Editing a nanobody against a helix-turn-helix regulator

The surface this nanobody covers is a largely helical face of a helix-turn-helix transcriptional regulator from Alphaproteobacteria, where nonpolar side chains lie among charged ones.

The target sequence is: MDEHAREERARAARMLFAANLRRLRRDRGLTQEGLSLESGLRQSYLSEIEAGKRNVSIDNIGVLAHALGVTIGRLFD

The starting nanobody is: QVKLQESGGGLVQPGGSLRLSCASSVPIFRFNMMGWYRQAPGKQRELVAGITRGGAAFYADSVKGRFTISRDDAKNTVFLQMNSLTTEDTAVYYCNAFRYSSSGSTDYWGQGTQVTVSS

Folding the sequences together gives this model.
């Protein structure tokens, strides 16, 4: 797999996660600041995730799913 | 076999609007995300907009507020409403569908539709 193809796959994953995170957060009526309080993650980090600009560690994926009351799988729907 | 067919491209003056459609030969709920990429001559293909199975939309900064992505699962179709077009939007627009499976991830691509914004 060439580097461009790898980058496209990585970007697709980040955008899918970012879009699902934003939707699930909004479904709970939470601002990014509200989710920051619920998750213990910095608001600036959440903003970058939702913009598709951040690699999210598996630990933080778990933390986000817990804060939102969803399974990890819902973040990749 | 998954087939994606774009339509709705064409020539439009700056400030005009176009609506692109992407019809899928299979139910679109099978895909984790569908969306639109574009490629201008001499440039890398770039993501324009995407929409998840659950209806969450994402947009490139350059098109936010001007473009709207939507889906109609009953018609197996995704749409891109493009308003306030400028010459910078001139490109071939490709429909993409993305799916995770047990063997990894798969992208499906349409053949593209030309959008030309010119006075």
């Amino acid at each position: 797999m060439d580097e461009h193809a790898r980058e496209e796959r990585a970007r697709a994953a980040r955008m899918l996660f970012a879009a699902n995170l934003r939707r699930l957060r909004r479904d709970r009526g939470l601002t990014q600041e509200g989710l920051s309080l619920e998750s213990g993650l910095r608001q600036s980090y959440l903003s970058e995730i939702e913009a598709g600009k951040r690699n999210v560690s598996i630990d933080n994926i778990g933390v986000l799913a817990h804060a939102l009351g969803v399974t990890i799988g819902r973040l990749f729907d | 076999q998954v087939k994606l067919q774009e339509s709705g491209g064409g020539l439009v003056q700056p400030g005009g609007s176009l609506r692109l459609s992407c019809a899928s030969s299979v139910p679109i709920f099978r895909f984790n995300m569908m969306g639109w990429y574009r490629q201008a001559p001499g440039k890398q293909r770039e993501l324009v907009a995407g929409i998840t199975r659950g209806g969450a939309a994402f947009y490139a900064d350059s098109v936010k507020g001007r473009f709207t992505i939507s889906r109609d699962d009953a018609k197996n179709t995704v749409f891109l409403q493009m308003n306030s077009l400028t010459t910078e939007d001139t490109a071939v627009y490709y429909c993409n569908a993305f799916r995770y499976s047990s063997s990894g991830s798969t992208d499906y691509w349409g053949q593209g539709t030309q959008v030309t914004v010119s006075s």

Numbering runs sequentially along each chain, not by an antibody scheme. At the start, the binder's three loops, CDR1 to CDR3, cover target Ala12, Met15, Leu16, Ala19, Arg23, Phe76 and Asp77, while its framework meets target His4 and Glu8. Every structure and binding outcome here is a computed estimate, and none has been measured. Each mutant is made from the incumbent, the best design so far, and compared with it.

Does changing glycine 55 to alanine in CDR2 favour binding or disfavour it? Neither, the prediction suggests. Both residues only graze target Arg23, so the added methyl group seems to find little to do. Glycine stays.

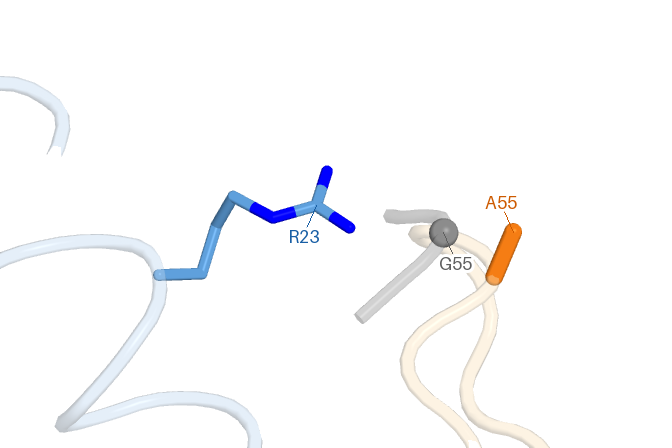
Glycine 55 to alanine near target Arg23, with the old side chain in gray, the new one in orange and target residues in blue. Here and below, any dashes link polar atoms that lie close in one sampled model; the discussion ignores those that don't recur across predictions.

Would you expect asparagine 32 to valine in CDR1, with alanine 56 to glutamine in CDR2, to loosen the binder's hold? No, the predicted hold is about the same. Val32 still lies against target Leu16 and Asp77, and Gln56 against target Ala19. Valine gives up a hydrogen bond to the backbone of target Phe76, but binder Tyr100 gains one there, perhaps compensating. Binder Arg45 loses its salt bridge to target Glu8. Neither edit is kept.

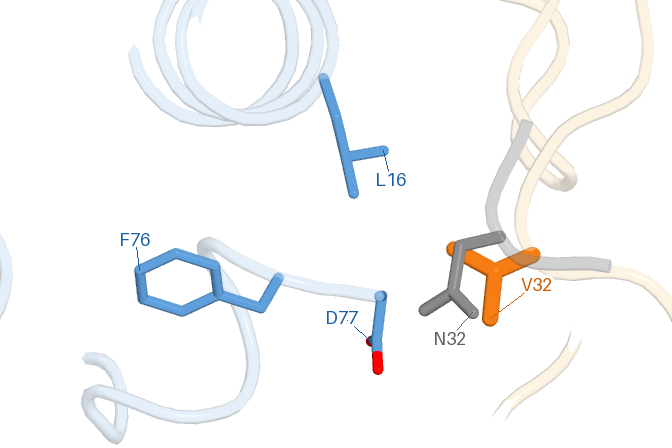
Asparagine 32 to valine, with target Leu16, Phe76 and Asp77.

True or false: the CDR2 mutant with threonine 52 to valine and phenylalanine 58 to tyrosine binds less tightly than the incumbent. False; computed binding is roughly equal. Val52 reaches target Ala19 as well as Leu16, and Tyr58 keeps a ring against target Met15. Both edits largely preserve shape, which may be why little changes, despite a new salt bridge from binder Asp61 to target Lys53. The incumbent stands.

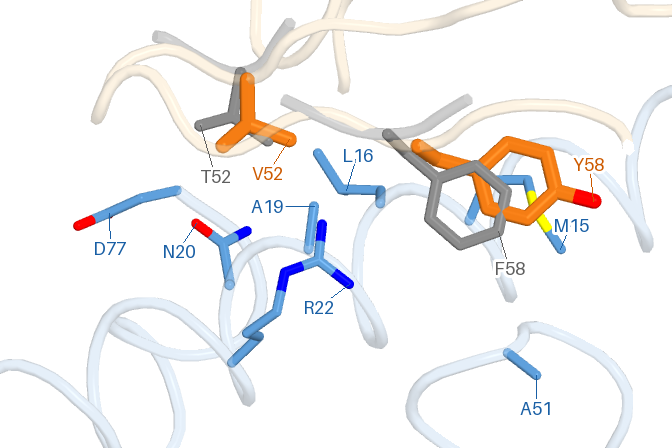
Threonine 52 to valine and phenylalanine 58 to tyrosine, with target residues including Met15, Leu16 and Ala19.

How does arginine 53 to lysine in CDR2 alter the way the binder recognises the target? Predicted recognition is essentially unchanged. Both side chains are positive, and both merely brush target Asp77. A new hydrogen bond from binder Thr52 to target Asn20 brings no evident gain, and arginine remains.

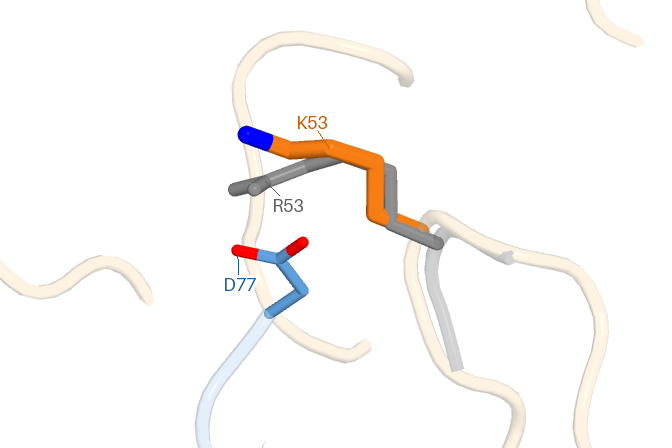
Arginine 53 to lysine, with target Asp77.

Is the mutant with glycine 54 to glutamine in CDR2 going to bind worse? No, it is predicted to bind better, and it becomes the incumbent. The residue's backbone still hydrogen bonds to target Arg23, while the new side chain bonds to the backbone of target Arg74 and rests against target Asp77. Glutamine's length apparently carries its amide to a partner that glycine cannot reach.

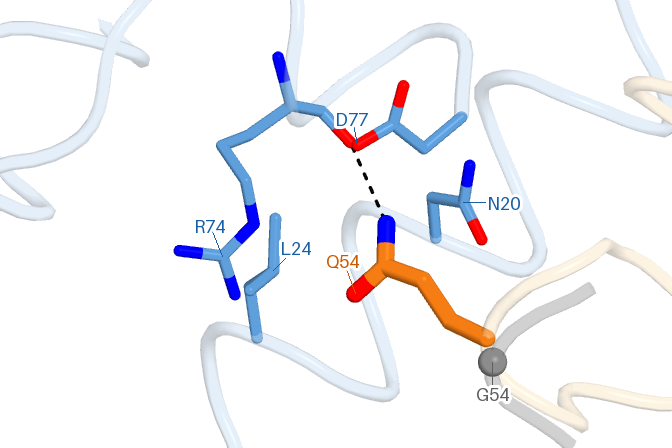
Glycine 54 to glutamine, with target Asn20, Leu24, Arg74 and Asp77.

Is glutamine 54 to tryptophan an upgrade for binding? No, it is a predicted downgrade. Tryptophan lies against target Arg74 and Asp77 and keeps the bond to target Arg23, but loses the one to the Arg74 backbone. Bulk seems a poor substitute for that polar link, so glutamine stays.

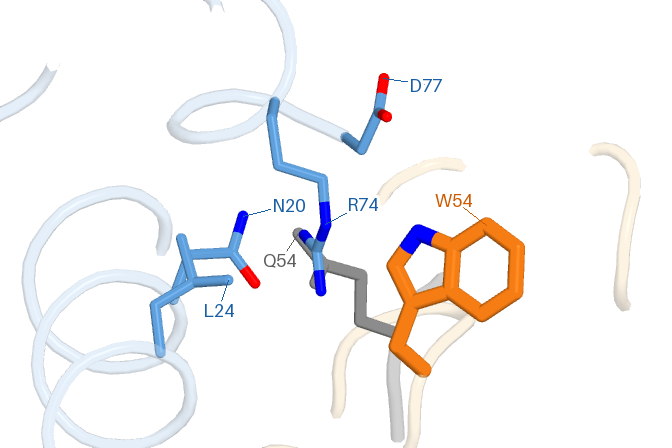
Glutamine 54 to tryptophan, with target Asn20, Leu24, Arg74 and Asp77.

Does phenylalanine 58 to methionine favour binding or disfavour it? It disfavours it in the model and is dropped. Methionine still meets target Met15, but a flexible chain may cover it less well than a flat ring does. Elsewhere, binder Ser105 loses a hydrogen bond to target Arg9.

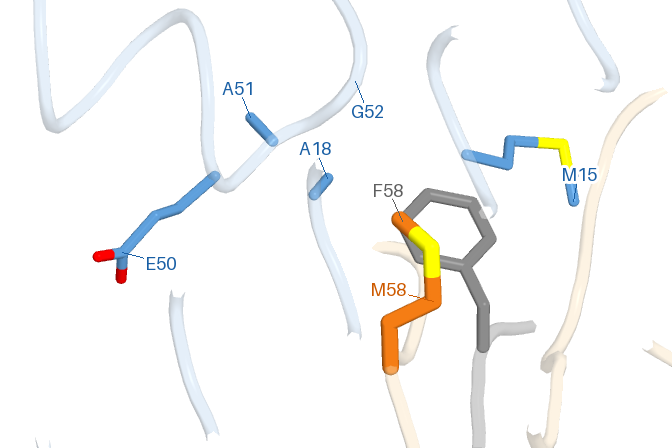
Phenylalanine 58 to methionine, with target residues including Met15, Ala18 and Ala51.

Would you expect asparagine 32 to phenylalanine, with phenylalanine 98 to tryptophan in CDR3, to loosen the hold? No, the predicted hold tightens, and both edits are carried forward. Position 32 loses its bond to the backbone of target Phe76 and finds no stable partner, whereas Trp98 settles against target Leu16, which the smaller ring hardly reached. Binder Phe58 also gains Leu16, and binder Met33 and Arg53 gain target Asp77, though the salt bridge to target Glu8 goes. Better burial of the leucine is a plausible cause, but neither edit is tested alone.

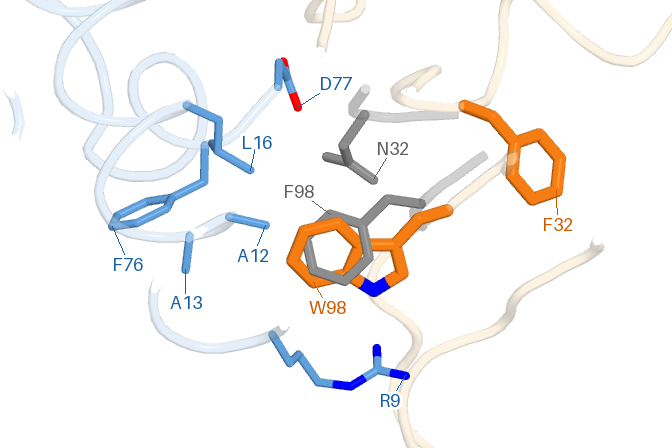
Asparagine 32 to phenylalanine and phenylalanine 98 to tryptophan, with target residues including Arg9, Leu16 and Phe76.

True or false: the glutamine 54 to alanine mutant binds less tightly than the incumbent. True, as modelled. Alanine keeps the backbone bond to target Arg23 but cannot make either of the two hydrogen bonds that glutamine now forms with target Arg74. This again points to the amide, and glutamine is retained.

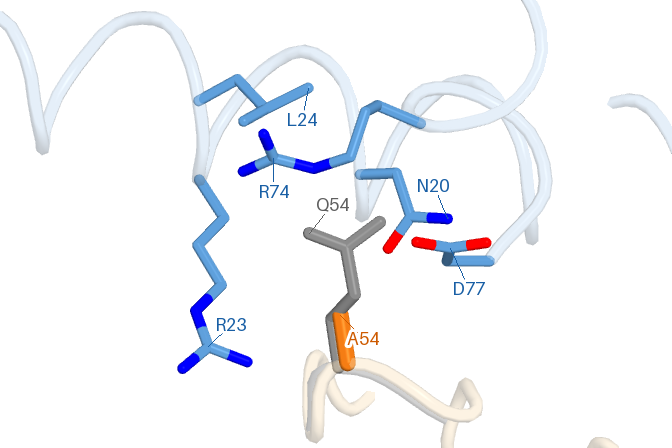
Glutamine 54 to alanine, with target residues including Arg23, Arg74 and Asp77.

How do methionine 33 to alanine in CDR1 and arginine 53 to serine alter recognition? Predicted recognition improves, making this the incumbent. Methionine lay against target Leu16 and Asp77, and arginine had come to form a salt bridge with Asp77; their small replacements scarcely reach the target. Binder Ser105 and Asp107 also lose links to target Arg9, while binder Tyr100 gains target Ala13. The trimming may let the loops seat better, but the contacts do not really explain the gain.

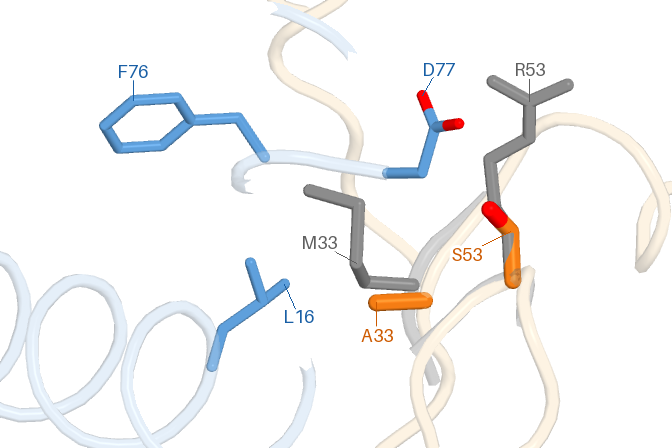
Methionine 33 to alanine and arginine 53 to serine, with target Leu16, Phe76 and Asp77.

Is the mutant with tyrosine 100 to valine in CDR3 going to bind worse? Yes, far worse by prediction. Tyrosine spans target Ala13, Leu16 and Phe76, whereas valine makes no lasting contact, probably being too short for this nonpolar patch. Binder Thr52 also comes off Leu16. Tyrosine stays.

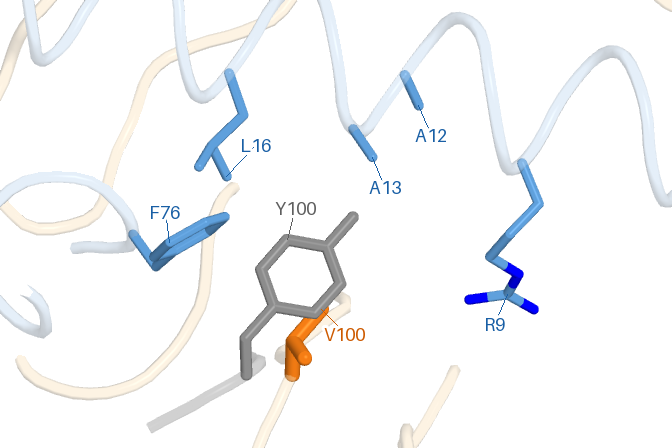
Tyrosine 100 to valine, with target residues including Ala13, Leu16 and Phe76.

Is phenylalanine 58 to tryptophan an upgrade over the incumbent? No, it is a large computed downgrade and is discarded. The bigger ring keeps target Met15 but trades target Leu16 and Ala19 for Ala51. The binder's framework contacts rearrange too, with Arg45 and Leu47 losing backbone hydrogen bonds to target His4 and Glu8. The extra bulk may shift the whole nanobody.

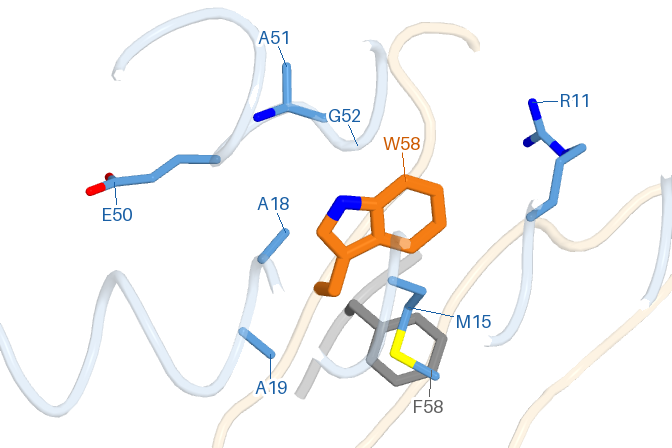
Phenylalanine 58 to tryptophan, with target residues including Met15, Ala19 and Ala51.

Do serine 53 to tryptophan and tyrosine 100 to serine together favour binding or disfavour it? They strongly disfavour predicted binding, and neither is kept. The binder cannot be placed reliably, so its new contacts are unknown. Losing the ring that covers target Ala13, Leu16 and Phe76 is a likely cause, though bulk at position 53 may contribute.

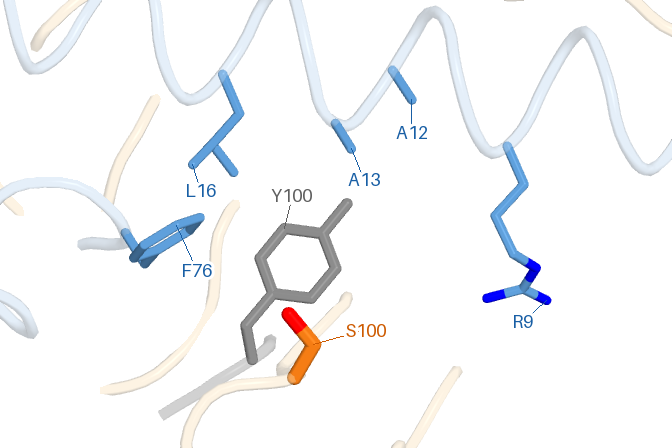
Tyrosine 100 to serine, with target residues including Ala13, Leu16 and Phe76.

Would you expect tyrosine 59 to leucine in CDR2, with tyrosine 100 to asparagine, to loosen the hold? Yes, the modelled hold loosens. Position 59 only skims target Met15 either way, while the small, polar Asn100 leaves target Ala13 and Leu16 and just grazes Phe76. The contacts implicate position 100, without isolating it. Both tyrosines remain.

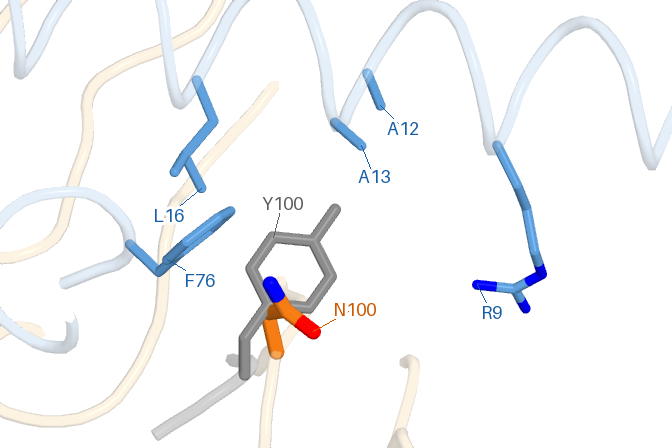
Tyrosine 100 to asparagine, with target residues including Ala13, Leu16 and Phe76.

True or false: the mutant with glycine 55 to serine and phenylalanine 58 to valine binds less tightly. True; predicted binding is much weaker, and the incumbent stands. No trustworthy arrangement of the complex emerges. Valine may be too small to span target Met15, Leu16 and Ala19, and serine might disturb the backbone bond that binder Gly55 now makes to target Arg23.

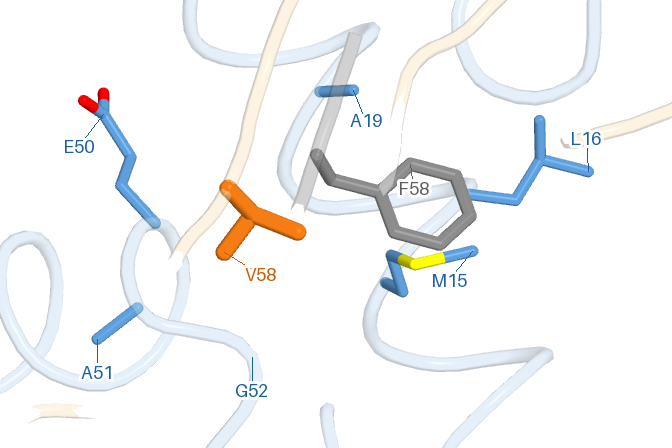
Phenylalanine 58 to valine, with target residues including Met15, Leu16 and Ala19.

How do phenylalanine 58 to tyrosine and tyrosine 100 to phenylalanine alter recognition? It worsens greatly in the prediction, and both edits are dropped. Each ring keeps its three target partners, so the contacts offer no explanation. One hydroxyl is added and another removed. Tyr58 was tolerated earlier, but alongside another edit and in a different design, so either change could be responsible.

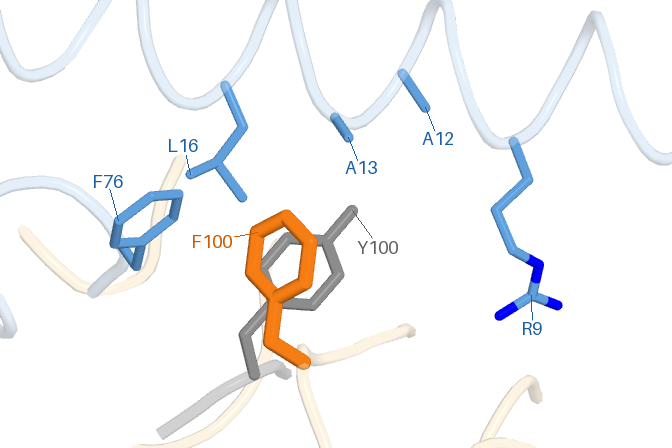
Tyrosine 100 to phenylalanine, with target residues including Ala13, Leu16 and Phe76.

The best design overall carries asparagine 32 to phenylalanine, methionine 33 to alanine, arginine 53 to serine, glycine 54 to glutamine and phenylalanine 98 to tryptophan. It is predicted to bind far better than the start, with moderate confidence in its modelled interface.

Its sequence is: QVKLQESGGGLVQPGGSLRLSCASSVPIFRFFAMGWYRQAPGKQRELVAGITSQGAAFYADSVKGRFTISRDDAKNTVFLQMNSLTTEDTAVYYCNAWRYSSSGSTDYWGQGTQVTVSS

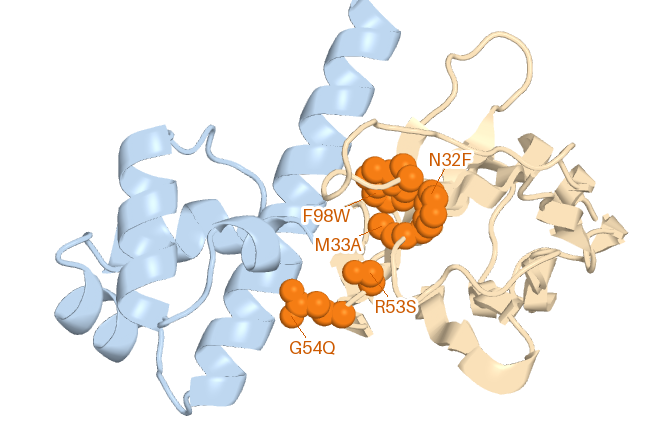
The whole final complex, with the target in pale blue, the binder in pale orange and the side chains that differ from the start as orange spheres.

Against this target, the predictions favour aromatic cover around target Leu16: binder Phe58 reaching also to target Met15 and Ala19, binder Tyr100 to target Ala13 and Phe76, and binder Trp98, which arrived together with Phe32, on the leucine itself. At the polar edge they favour glutamine at binder position 54, hydrogen bonded to target Arg74. The final model also has binder Thr52 bonded to target Asn20, the CDR2 backbone to target Arg23, and the framework against target His4, Glu8, Arg11 and Ala12. Small side chains at binder positions 33 and 53 are favoured as a pair. The predictions argue against giving up the amide at 54, putting a small residue at 100, enlarging or removing the ring at 58, or exchanging the rings at 58 and 100.